# Reading an interface: a two-helix binder on a DUF4265 protein

The surface this binder covers is a mixed one. One end is acidic, the middle is greasy and aromatic, and along one side runs a loop whose exposed backbone offers hydrogen bonds. The target is a DUF4265 domain-containing protein from Janthinobacterium, and the binder is a 67-residue miniprotein that lays two helices across it.

Target sequence: MKELMENINCKGIPHIRVLADEDTDGPTYETLPARQIDEHVFELLASPGLALNLARGDIVNIANPLSPAQVLKRGGNFCIKIYDADAVSQSAVDQLEYDVQKQLGGTMDGQYEGNLTFSVPGHHGIYNVNGPFDAFREATGVEWYFANIYANLDDDNDESYQQQNRRKGL

Starting binder sequence: MSRRLSRSARAFLRNLAVEARAAVEAGESVEEFARLVEDQLARFGFHGLYQRGDRFFVESDRERIEI

In silico complex, binder last:
Amino acid sequence: MKELMENINCKGIPHIRVLADEDTDGPTYETLPARQIDEHVFELLASPGLALNLARGDIVNIANPLSPAQVLKRGGNFCIKIYDADAVSQSAVDQLEYDVQKQLGGTMDGQYEGNLTFSVPGHHGIYNVNGPFDAFREATGVEWYFANIYANLDDDNDESYQQQNRRKGL
Amino acid sequence: MSRRLSRSARAFLRNLAVEARAAVEAGESVEEFARLVEDQLARFGFHGLYQRGDRFFVESDRERIEI
């Protein structure tokens, strides 16, 4: 697959750099497509492959480049990651991307060195998005996980959906 | 437990630590967060997540791992 990064960089789509990691060699930044809302404030247009606790649609503040992007408002998408899929055939990856789009209306936002990143609309609810990912795990043995899940994610989704799936008081 | 964690499990746990801290900083209990991620924990071989002081741990039948 031609890399999503290549497509993201075309046609003058604005990009931002977010702190993705830091080790003894210093910080690592990840470039993401984004739409500017205000000075230092952006809506993410893709879920990151490296940076943690972020998803497509999140409104973030990046005024401090030495800190992780500060989430100001969740954008209503789950970020789902699959790590260490190097040995998985590209046809299995392509099938997963198709199933995620067809069944959930989601997208594969990145594929890099065996890491896959997906954005899945949160209105499905946390218990209703597993199907294509479980099928992938059953076929390949490679696990998946939510990268931005916590109790108040549902509060940023459709209001009718929020009423049905509110879990804050559990 | 003597076995090494896979690269996938380490990536999952690194992300889980960030998510747990974000949840607690937003006012969620670690117990509520642990229930929310319970199925994911089980898929990676863990059955518990808890906080002691400002540190988070996952546990399996044989060991605890600080994350």

On the target, Y83, D84 and D86 form the acidic end, with D21 nearby. L52 and N53 sit beside the first helix. The long loop from E143 to A151 runs under both helices, and I126 and R137 add to the second helix's footprint. On the binder, helix 1 brings R7, A11, F12, R14, N15, V18 and E19. Helix 2 brings F33, L36, V37, Q40, R43 and F44, and residue 28 lies in the loop between them.

Everything here is computed, not measured: the structures are models, and each shift in binding is read from how a structure prediction model rates that variant's interface. Each variant is compared with the running best, which at first is the starting design.

## E19F

Q: E19, on helix 1 of the binder, packs against the target's A147 and N148 and hydrogen-bonds to the backbone of N148 and I149. The mutation puts a phenylalanine there. How would binding to the target shift if the binder took on E19F?

A: It would probably weaken, and by a large margin, so the starting design stays the running best. The model finds no placement for this variant that it trusts, so F19 has no contacts worth reading. A likely reason is that phenylalanine's side chain cannot hydrogen-bond to the loop's backbone as glutamate's did.

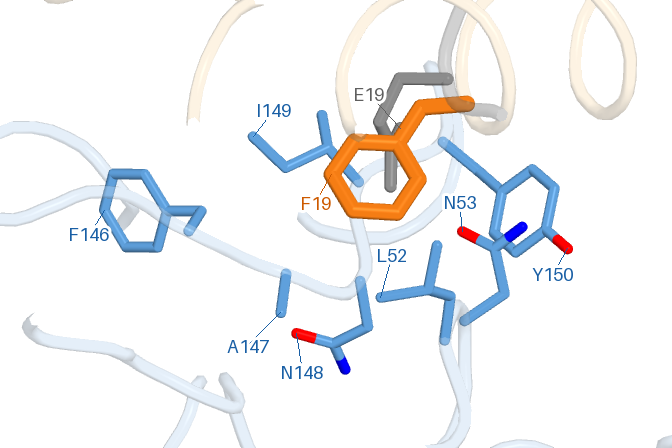
Close-up of E19F, with the old side chain in gray, the new one in orange and target residues including A147, N148 and I149 in blue. These views use one predicted model apiece and draw its polar contacts as dashes; the text follows the consensus of the predictions, so the two can differ.

## A11Y, N15H, R35H and R43K

Q: Four mutations arrive together. A11 packs on the target's Y83; N15 packs on L52, Y145 and A147; R35 has no steady contact. R43 packs on R137 and W144, forms a salt bridge with E143 and hydrogen-bonds to the backbone of W144. Would this set make the binder better?

A: Probably not; it looks far worse, and the running best is unchanged. Yet most contacts survive. Y11 still packs on Y83, H15 gains a hydrogen bond to Y83, and K43 keeps its salt bridge while giving up R137. H35 only grazes L170. The binder also shifts on the target, and E19 trades A147 for Y150. These contacts don't explain so large a predicted drop, and nothing here separates the four mutations.

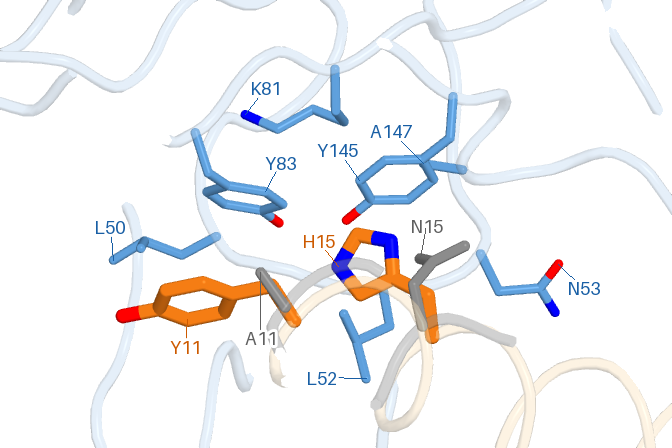
Close-up of N15H and A11Y, with target residues including L52, Y83, Y145 and A147.

## L36A

Q: L36, on helix 2, packs on the target's I126, I149, Y150 and A151. Alanine keeps the position apolar but removes most of the side chain. Suppose L36A were present. Would this binder become a poorer binder of the target?

A: Yes, a much poorer one by prediction, and the running best stays put. A36 has no steady contact with the target. Q40 now packs on I149 and E19 on N53, but R14 loses its salt bridge with D21. The likely reason is size: alanine is too short to fill the greasy patch that leucine covered.

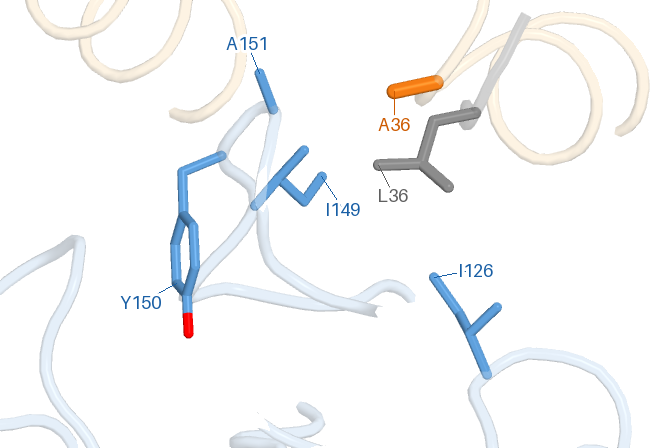
Close-up of L36A, with the target's I126, I149, Y150 and A151.

## E28M and L36I

Q: Two mutations come together. E28, in the loop between the helices, packs on the target's A151. L36 again starts from its contacts with I126, I149, Y150 and A151. Should I prioritize E28M with L36I when choosing which binders to make?

A: Yes, prioritize it; binding is predicted to rise, and this variant becomes the running best. M28 packs on L153, I36 packs on I149 and L153, and A22 now packs on Y150. Replacing a charged side chain with a greasy one plausibly suits this apolar stretch, but the two mutations were not tried apart, so neither can claim the gain.

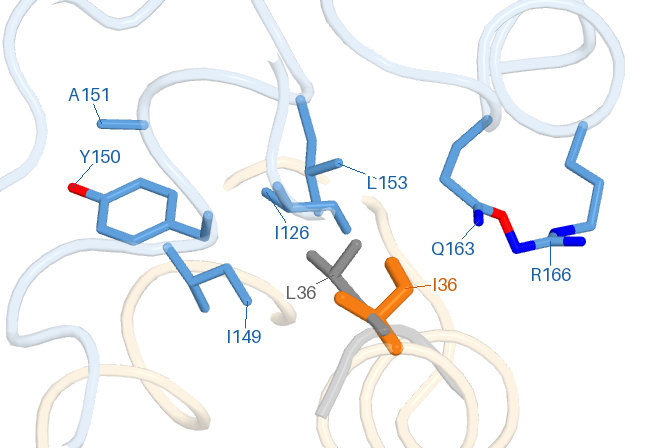
Close-up of L36I, with target residues including I126, I149, Y150 and L153.

## R7L and S8R

Q: At the start of helix 1, R7 packs on the target's D84 and forms salt bridges with D84 and D86, while S8 packs on Y83. This pair removes the arginine at 7 and places one at 8. Which better describes the variant: a stronger binder than the running best, or a weaker one?

A: Neither; it is predicted to bind about equally well, and the running best is kept. L7 makes only slight contact with Y83 and D84. R8 packs on Y83, D84 and V142, forms a salt bridge with D84 and hydrogen-bonds to the backbone of Y83 and D84. Probably the positive charge has just moved one position along, still facing the acidic end.

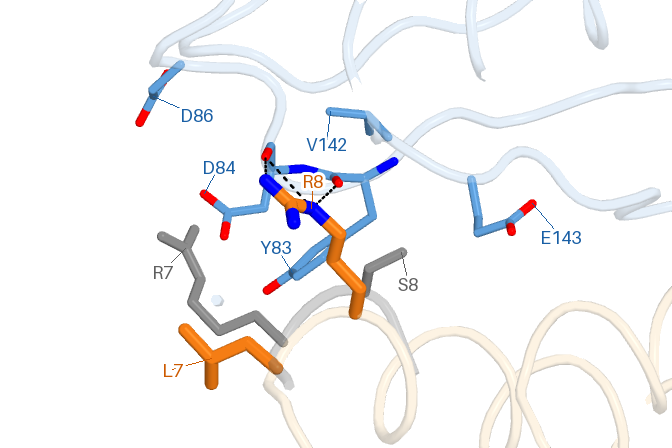
Close-up of S8R and R7L, with the target's Y83, D84, D86, V142 and E143.

## E19R

Q: Back to position 19. In the running best, E19 packs on the target's A147, N148 and I149 and hydrogen-bonds to the backbone of N148, I149 and Y150. How would binding shift if the binder took on E19R, swapping a negative charge for a positive one?

A: It would likely weaken, so the running best is not replaced. R19 still packs on those three residues and adds N53, but its only backbone hydrogen bond is now to F146. The binder shifts, and N15, A22 and I36 each lose a contact. The larger arginine probably fits this loop less neatly and gives up much of the backbone bonding.

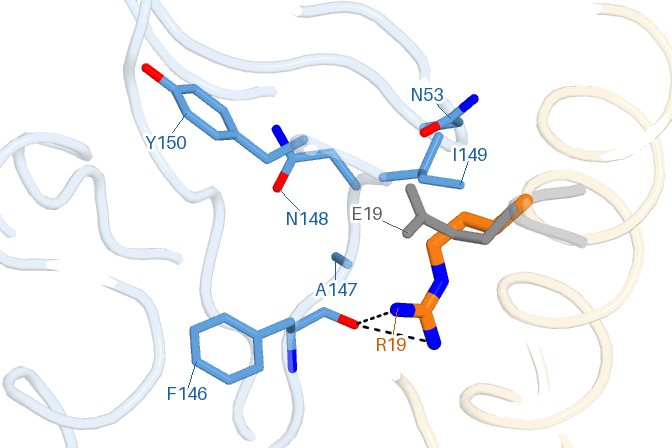
Close-up of E19R, with the target's N53, F146, A147, N148, I149 and Y150.

## E32D

Q: E32, early in helix 2, does no more than brush the target's R166. Aspartate keeps the charge on a shorter side chain. Would E32D make the binder better?

A: Probably not; predicted binding looks unchanged, and the running best stays. D32 has no steady contact with the target. Since E32 contributed so little, there was probably little to lose.

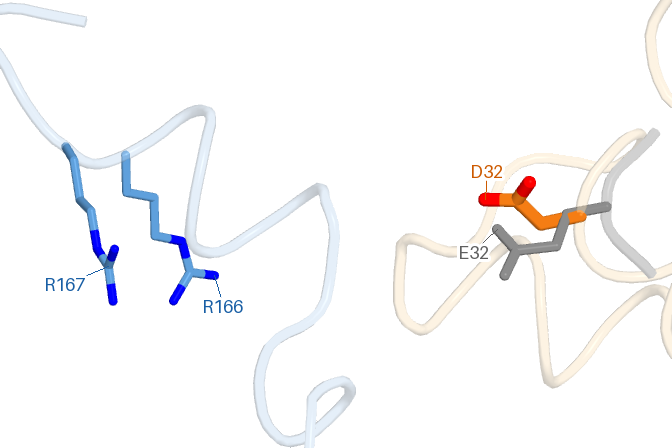
Close-up of E32D, with the target's R166 and R167.

## S8V and A11F

Q: S8 and A11 both pack on the target's Y83 from helix 1. This pair makes both positions greasier and gives A11 a much bulkier aromatic side chain. Suppose S8V and A11F were present. Would this binder become a poorer binder of the target?

A: Yes, a far poorer one by prediction, and the running best is retained. V8 and F11 both still pack on Y83, but R7 loses its salt bridge with D86 and I36 loses L153. The added bulk may disturb the fit nearby, though the pair doesn't show which mutation is responsible.

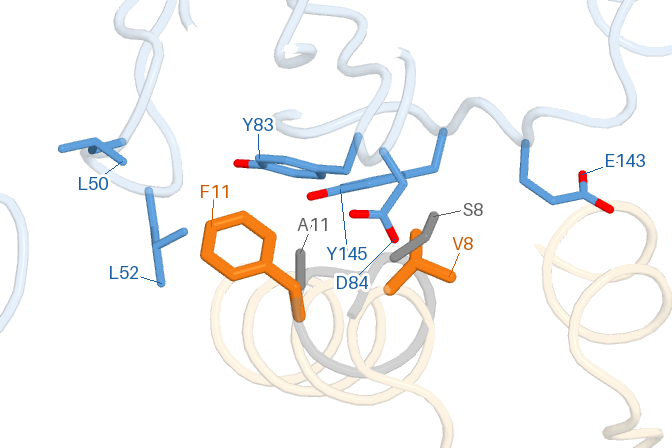
Close-up of S8V and A11F, with target residues including L52, Y83, D84 and Y145.

## E19Q

Q: E19 still packs on the target's A147, N148 and I149, with hydrogen bonds to the backbone of N148, I149 and Y150. Glutamine has nearly the same shape but no charge. Should I prioritize E19Q when choosing which binders to make?

A: Yes, prioritize it; binding is predicted to rise, and this is the new running best. Q19 packs on A147 and N148 and hydrogen-bonds to the backbone of F146, N148 and I149. Some neighbors lose contacts: N15 with the F146 backbone, A22 with Y150 and M28 with L153. A plausible reason for the gain is that glutamine can still hydrogen-bond to the loop without burying a charge.

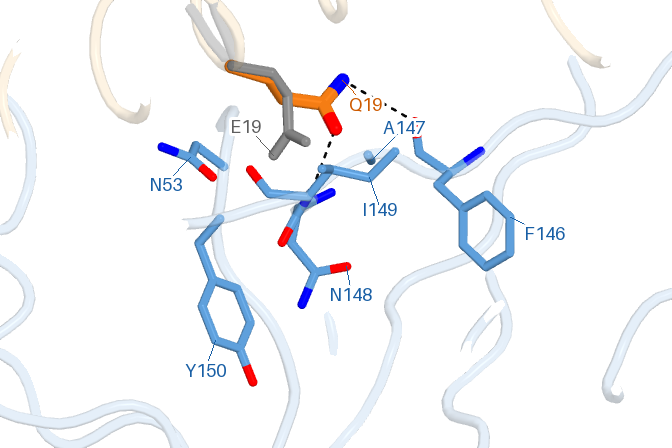
Close-up of E19Q, with the target's N53, F146, A147, N148, I149 and Y150.

## I36L

Q: In the running best, I36 on helix 2 packs on the target's I149. The mutation restores the leucine of the starting design, now alongside M28 and Q19. Which better describes the I36L variant: a stronger binder than the running best, or a weaker one?

A: A stronger binder, by prediction, and it is carried forward. L36 packs on I149, just as I36 did, so the listed contacts don't explain the gain. The two side chains are equally greasy and differ only in how they branch, so a subtle difference in fit is the most one can suggest.

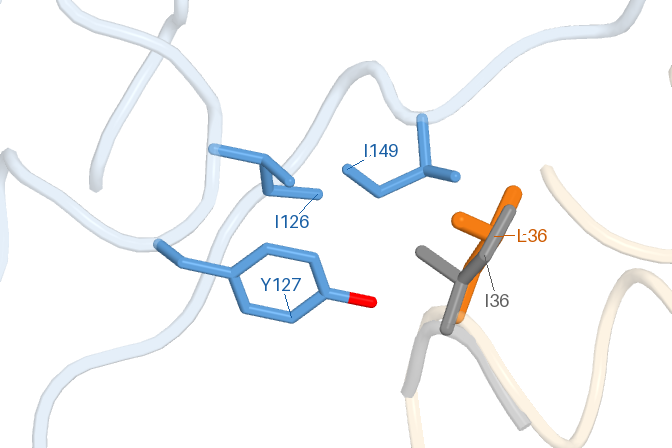
Close-up of I36L, with the target's I126, Y127 and I149.

## V18A

Q: V18, on helix 1, packs on the target's L52. Alanine is smaller but still apolar. How would binding to the target shift if the binder took on V18A?

A: It would probably not shift, and the running best stays as it is. A18 still packs on L52, while N15 now packs there too and gains a hydrogen bond to K81. The smaller side chain is apparently enough for this contact.

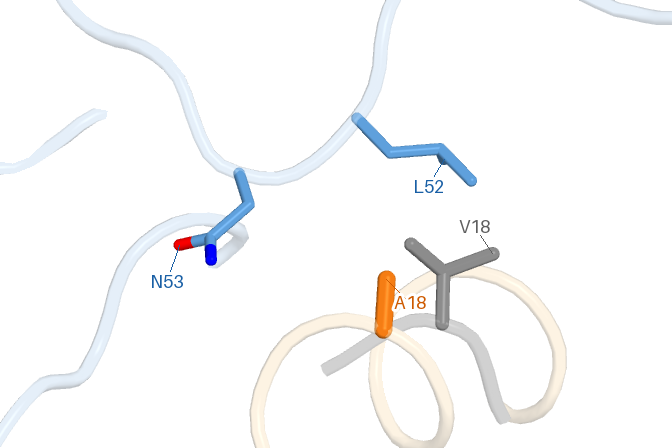
Close-up of V18A, with the target's L52 and N53.

## Q19N, A22S, V37S and E38G

Q: Four mutations arrive at once. Q19 packs on the target's A147 and N148 and hydrogen-bonds to the backbone of F146, N148 and I149. A22 makes slight contact with N53, V37 slight contact with I149, and E38 none. Would this set make the binder better?

A: Probably, yes; it becomes the running best. N19 packs on A147, N148 and I149, with one hydrogen bond to the I149 backbone. S22 hydrogen-bonds to N53, S37 still just touches I149, and G38 touches nothing. N15 regains its bond to the F146 backbone and M28 packs on Y150, while R7 loses Y83 and Q40 loses its packing on Y145 and F146. The new polar contact at 22 may help, but the predicted gain belongs to the set.

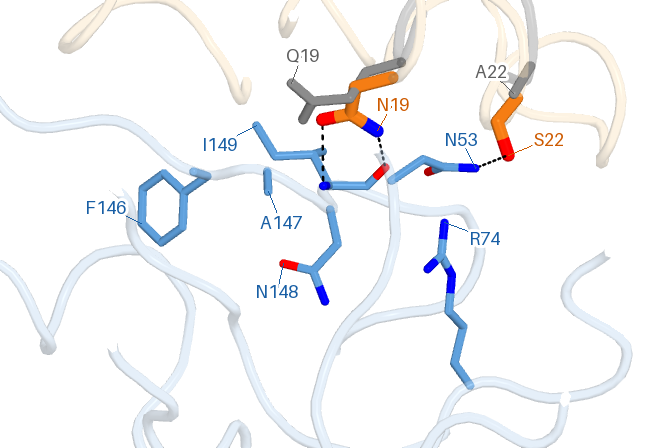
Close-up of Q19N and A22S, with the target's N53, R74, F146, A147, N148 and I149.

## F44I

Q: F44, near the end of helix 2, packs on the target's E143 and Y145. Isoleucine is greasy but not aromatic. Suppose F44I were present. Would this binder become a poorer binder of the target?

A: Yes, a far poorer one by prediction, so the running best holds. I44 keeps Y145 but loses E143. Elsewhere N15 loses both Y145 and the F146 backbone, and N19 loses A147, though S8 and N15 pick up contacts of their own. Greasiness alone seems insufficient here; the broad aromatic ring probably matters.

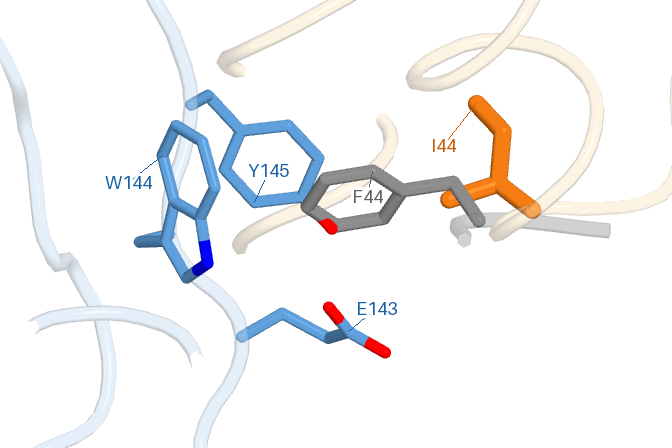
Close-up of F44I, with the target's E143, W144 and Y145.

## S8A

Q: S8 now only skims the target's Y83 and D84. Alanine removes its hydroxyl. Should I prioritize S8A when choosing which binders to make?

A: No particular reason; predicted binding is unchanged, and so is the running best. A8 still skims Y83. The hydroxyl was probably contributing little.

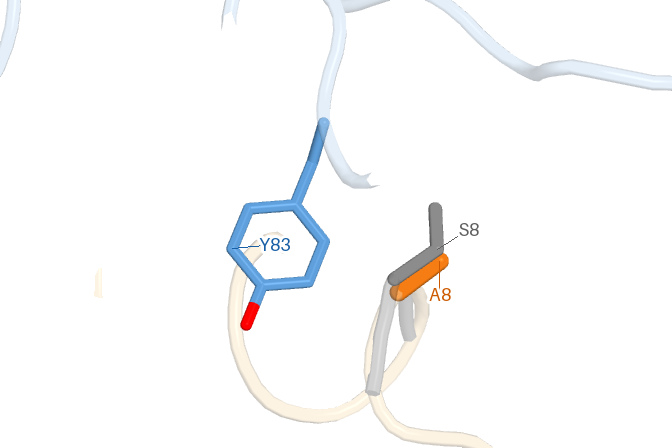
Close-up of S8A, with the target's Y83.

## F44H

Q: F44 again packs on the target's E143 and Y145. Histidine keeps a ring, but a smaller and more polar one. Which better describes the F44H variant: a stronger binder than the running best, or a weaker one?

A: A weaker one, by prediction, and it is not carried forward. H44 packs on E143 but loses Y145, and neighboring R43 loses R137 and its hydrogen bond to the W144 backbone. Q40 does gain Y145. The more polar ring is probably a poorer partner for the tyrosine.

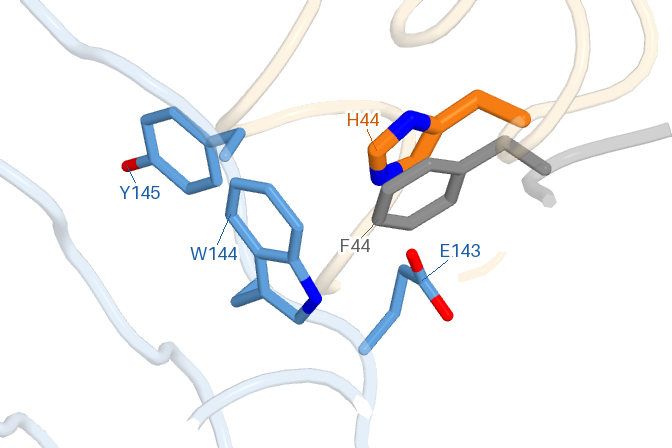
Close-up of F44H, with the target's E143, W144 and Y145.

## R14A and R43K

Q: R14, on helix 1, forms a salt bridge with the target's D21. R43, on helix 2, packs on R137, E143 and W144, forms a salt bridge with E143 and hydrogen-bonds to the backbone of W144. How would binding shift if the binder took on both R14A and R43K?

A: It would likely weaken, leaving the running best in place. A14 makes only slight contact with L52, so the bridge to D21 is gone. K43 keeps its salt bridge and backbone bond but loses R137. The missing charge pair at D21 is a reasonable suspect, though the two mutations are not separated.

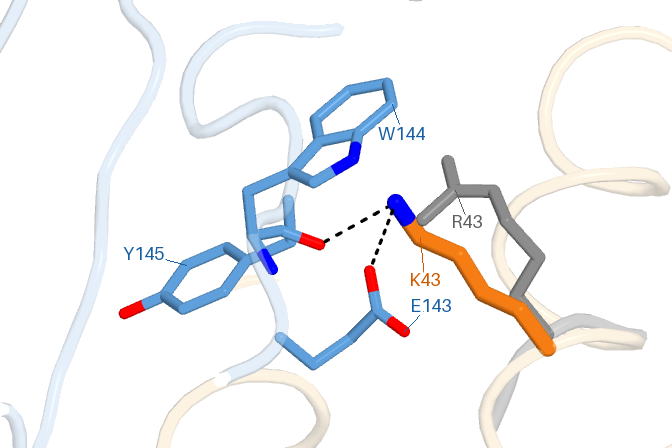
Close-up of R43K, with the old binder laid onto the new pose and the target's E143, W144 and Y145.

## R43E

Q: R43 has the same contacts as before, centered on its salt bridge with the target's E143. Glutamate reverses the charge. Would R43E make the binder better?

A: Probably not; it looks far worse, and the running best stands. The model has no placement it trusts for this variant, so E43's contacts can't be read. The likely reason is charge: a glutamate here would face E143 with repulsion instead of attraction.

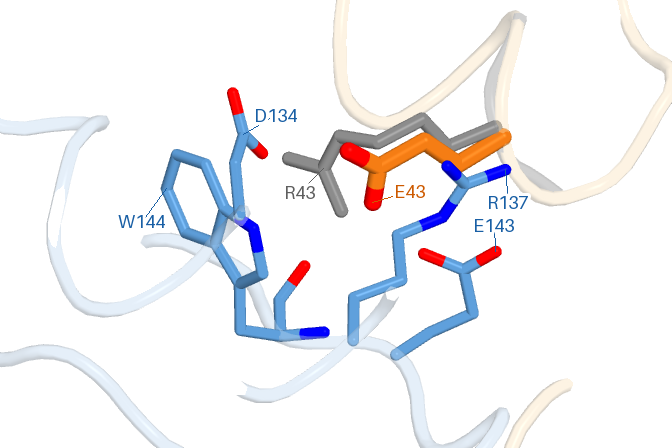
Close-up of R43E, with the variant laid onto the earlier design's pose and the target's D134, R137, E143 and W144.

## The final design

The best design overall is the variant that brought in Q19N, A22S, V37S and E38G. Compared with the starting binder it carries E19N, A22S, E28M, V37S and E38G, with leucine back at position 36. It is predicted to bind far better than the start, and its modelled interface is confident.

Final binder sequence: MSRRLSRSARAFLRNLAVNARSAVEAGMSVEEFARLSGDQLARFGFHGLYQRGDRFFVESDRERIEI

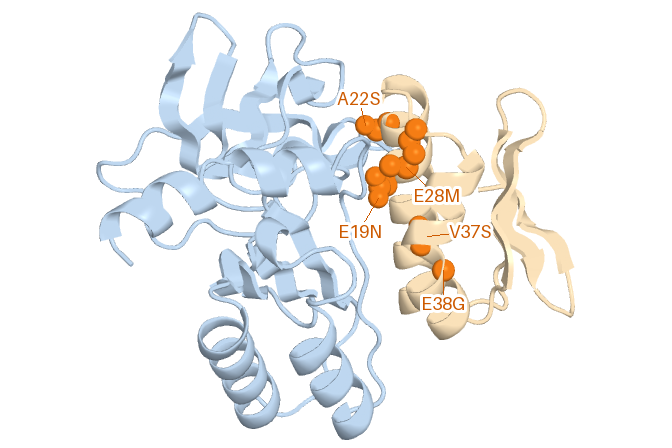
The whole final complex, with the target in pale blue, the binder in pale orange and the side chains that differ from the start as orange spheres.

## What this target wants from a binder

The predictions favor a greasy, full-sized side chain at position 36, against the target's I149 and I126. Leucine does best there, and alanine is far too small. Position 44 favors phenylalanine over Y145 and E143, since both isoleucine and histidine cost predicted binding.

Position 43 favors a positive charge facing E143. Glutamate is to be avoided, and lysine appeared only in sets that fell, so arginine is the safer choice. At the acidic end, an arginine at 7 or 8 seems to serve D84 equally well. Keeping R14 opposite D21 is sensible, though its removal was never tested alone.

Position 19, beside the loop's backbone, favors a neutral polar side chain. Glutamine improved on glutamate by itself, and asparagine did well as part of a set, while phenylalanine and arginine both lost. Methionine at 28 and serine at 22 also arrived in improving sets, so they are promising but not proven individually.

Position 11 is best left small: both sets that placed a large aromatic there fell sharply, though other mutations came with them. Positions 8, 18 and 32 tolerate modest changes, which makes them poor places to look for large gains. Above all, the predictions favor matching each side chain to what it faces: charge opposite charge, greasy bulk on the apolar patch, and neutral polar groups along the exposed backbone.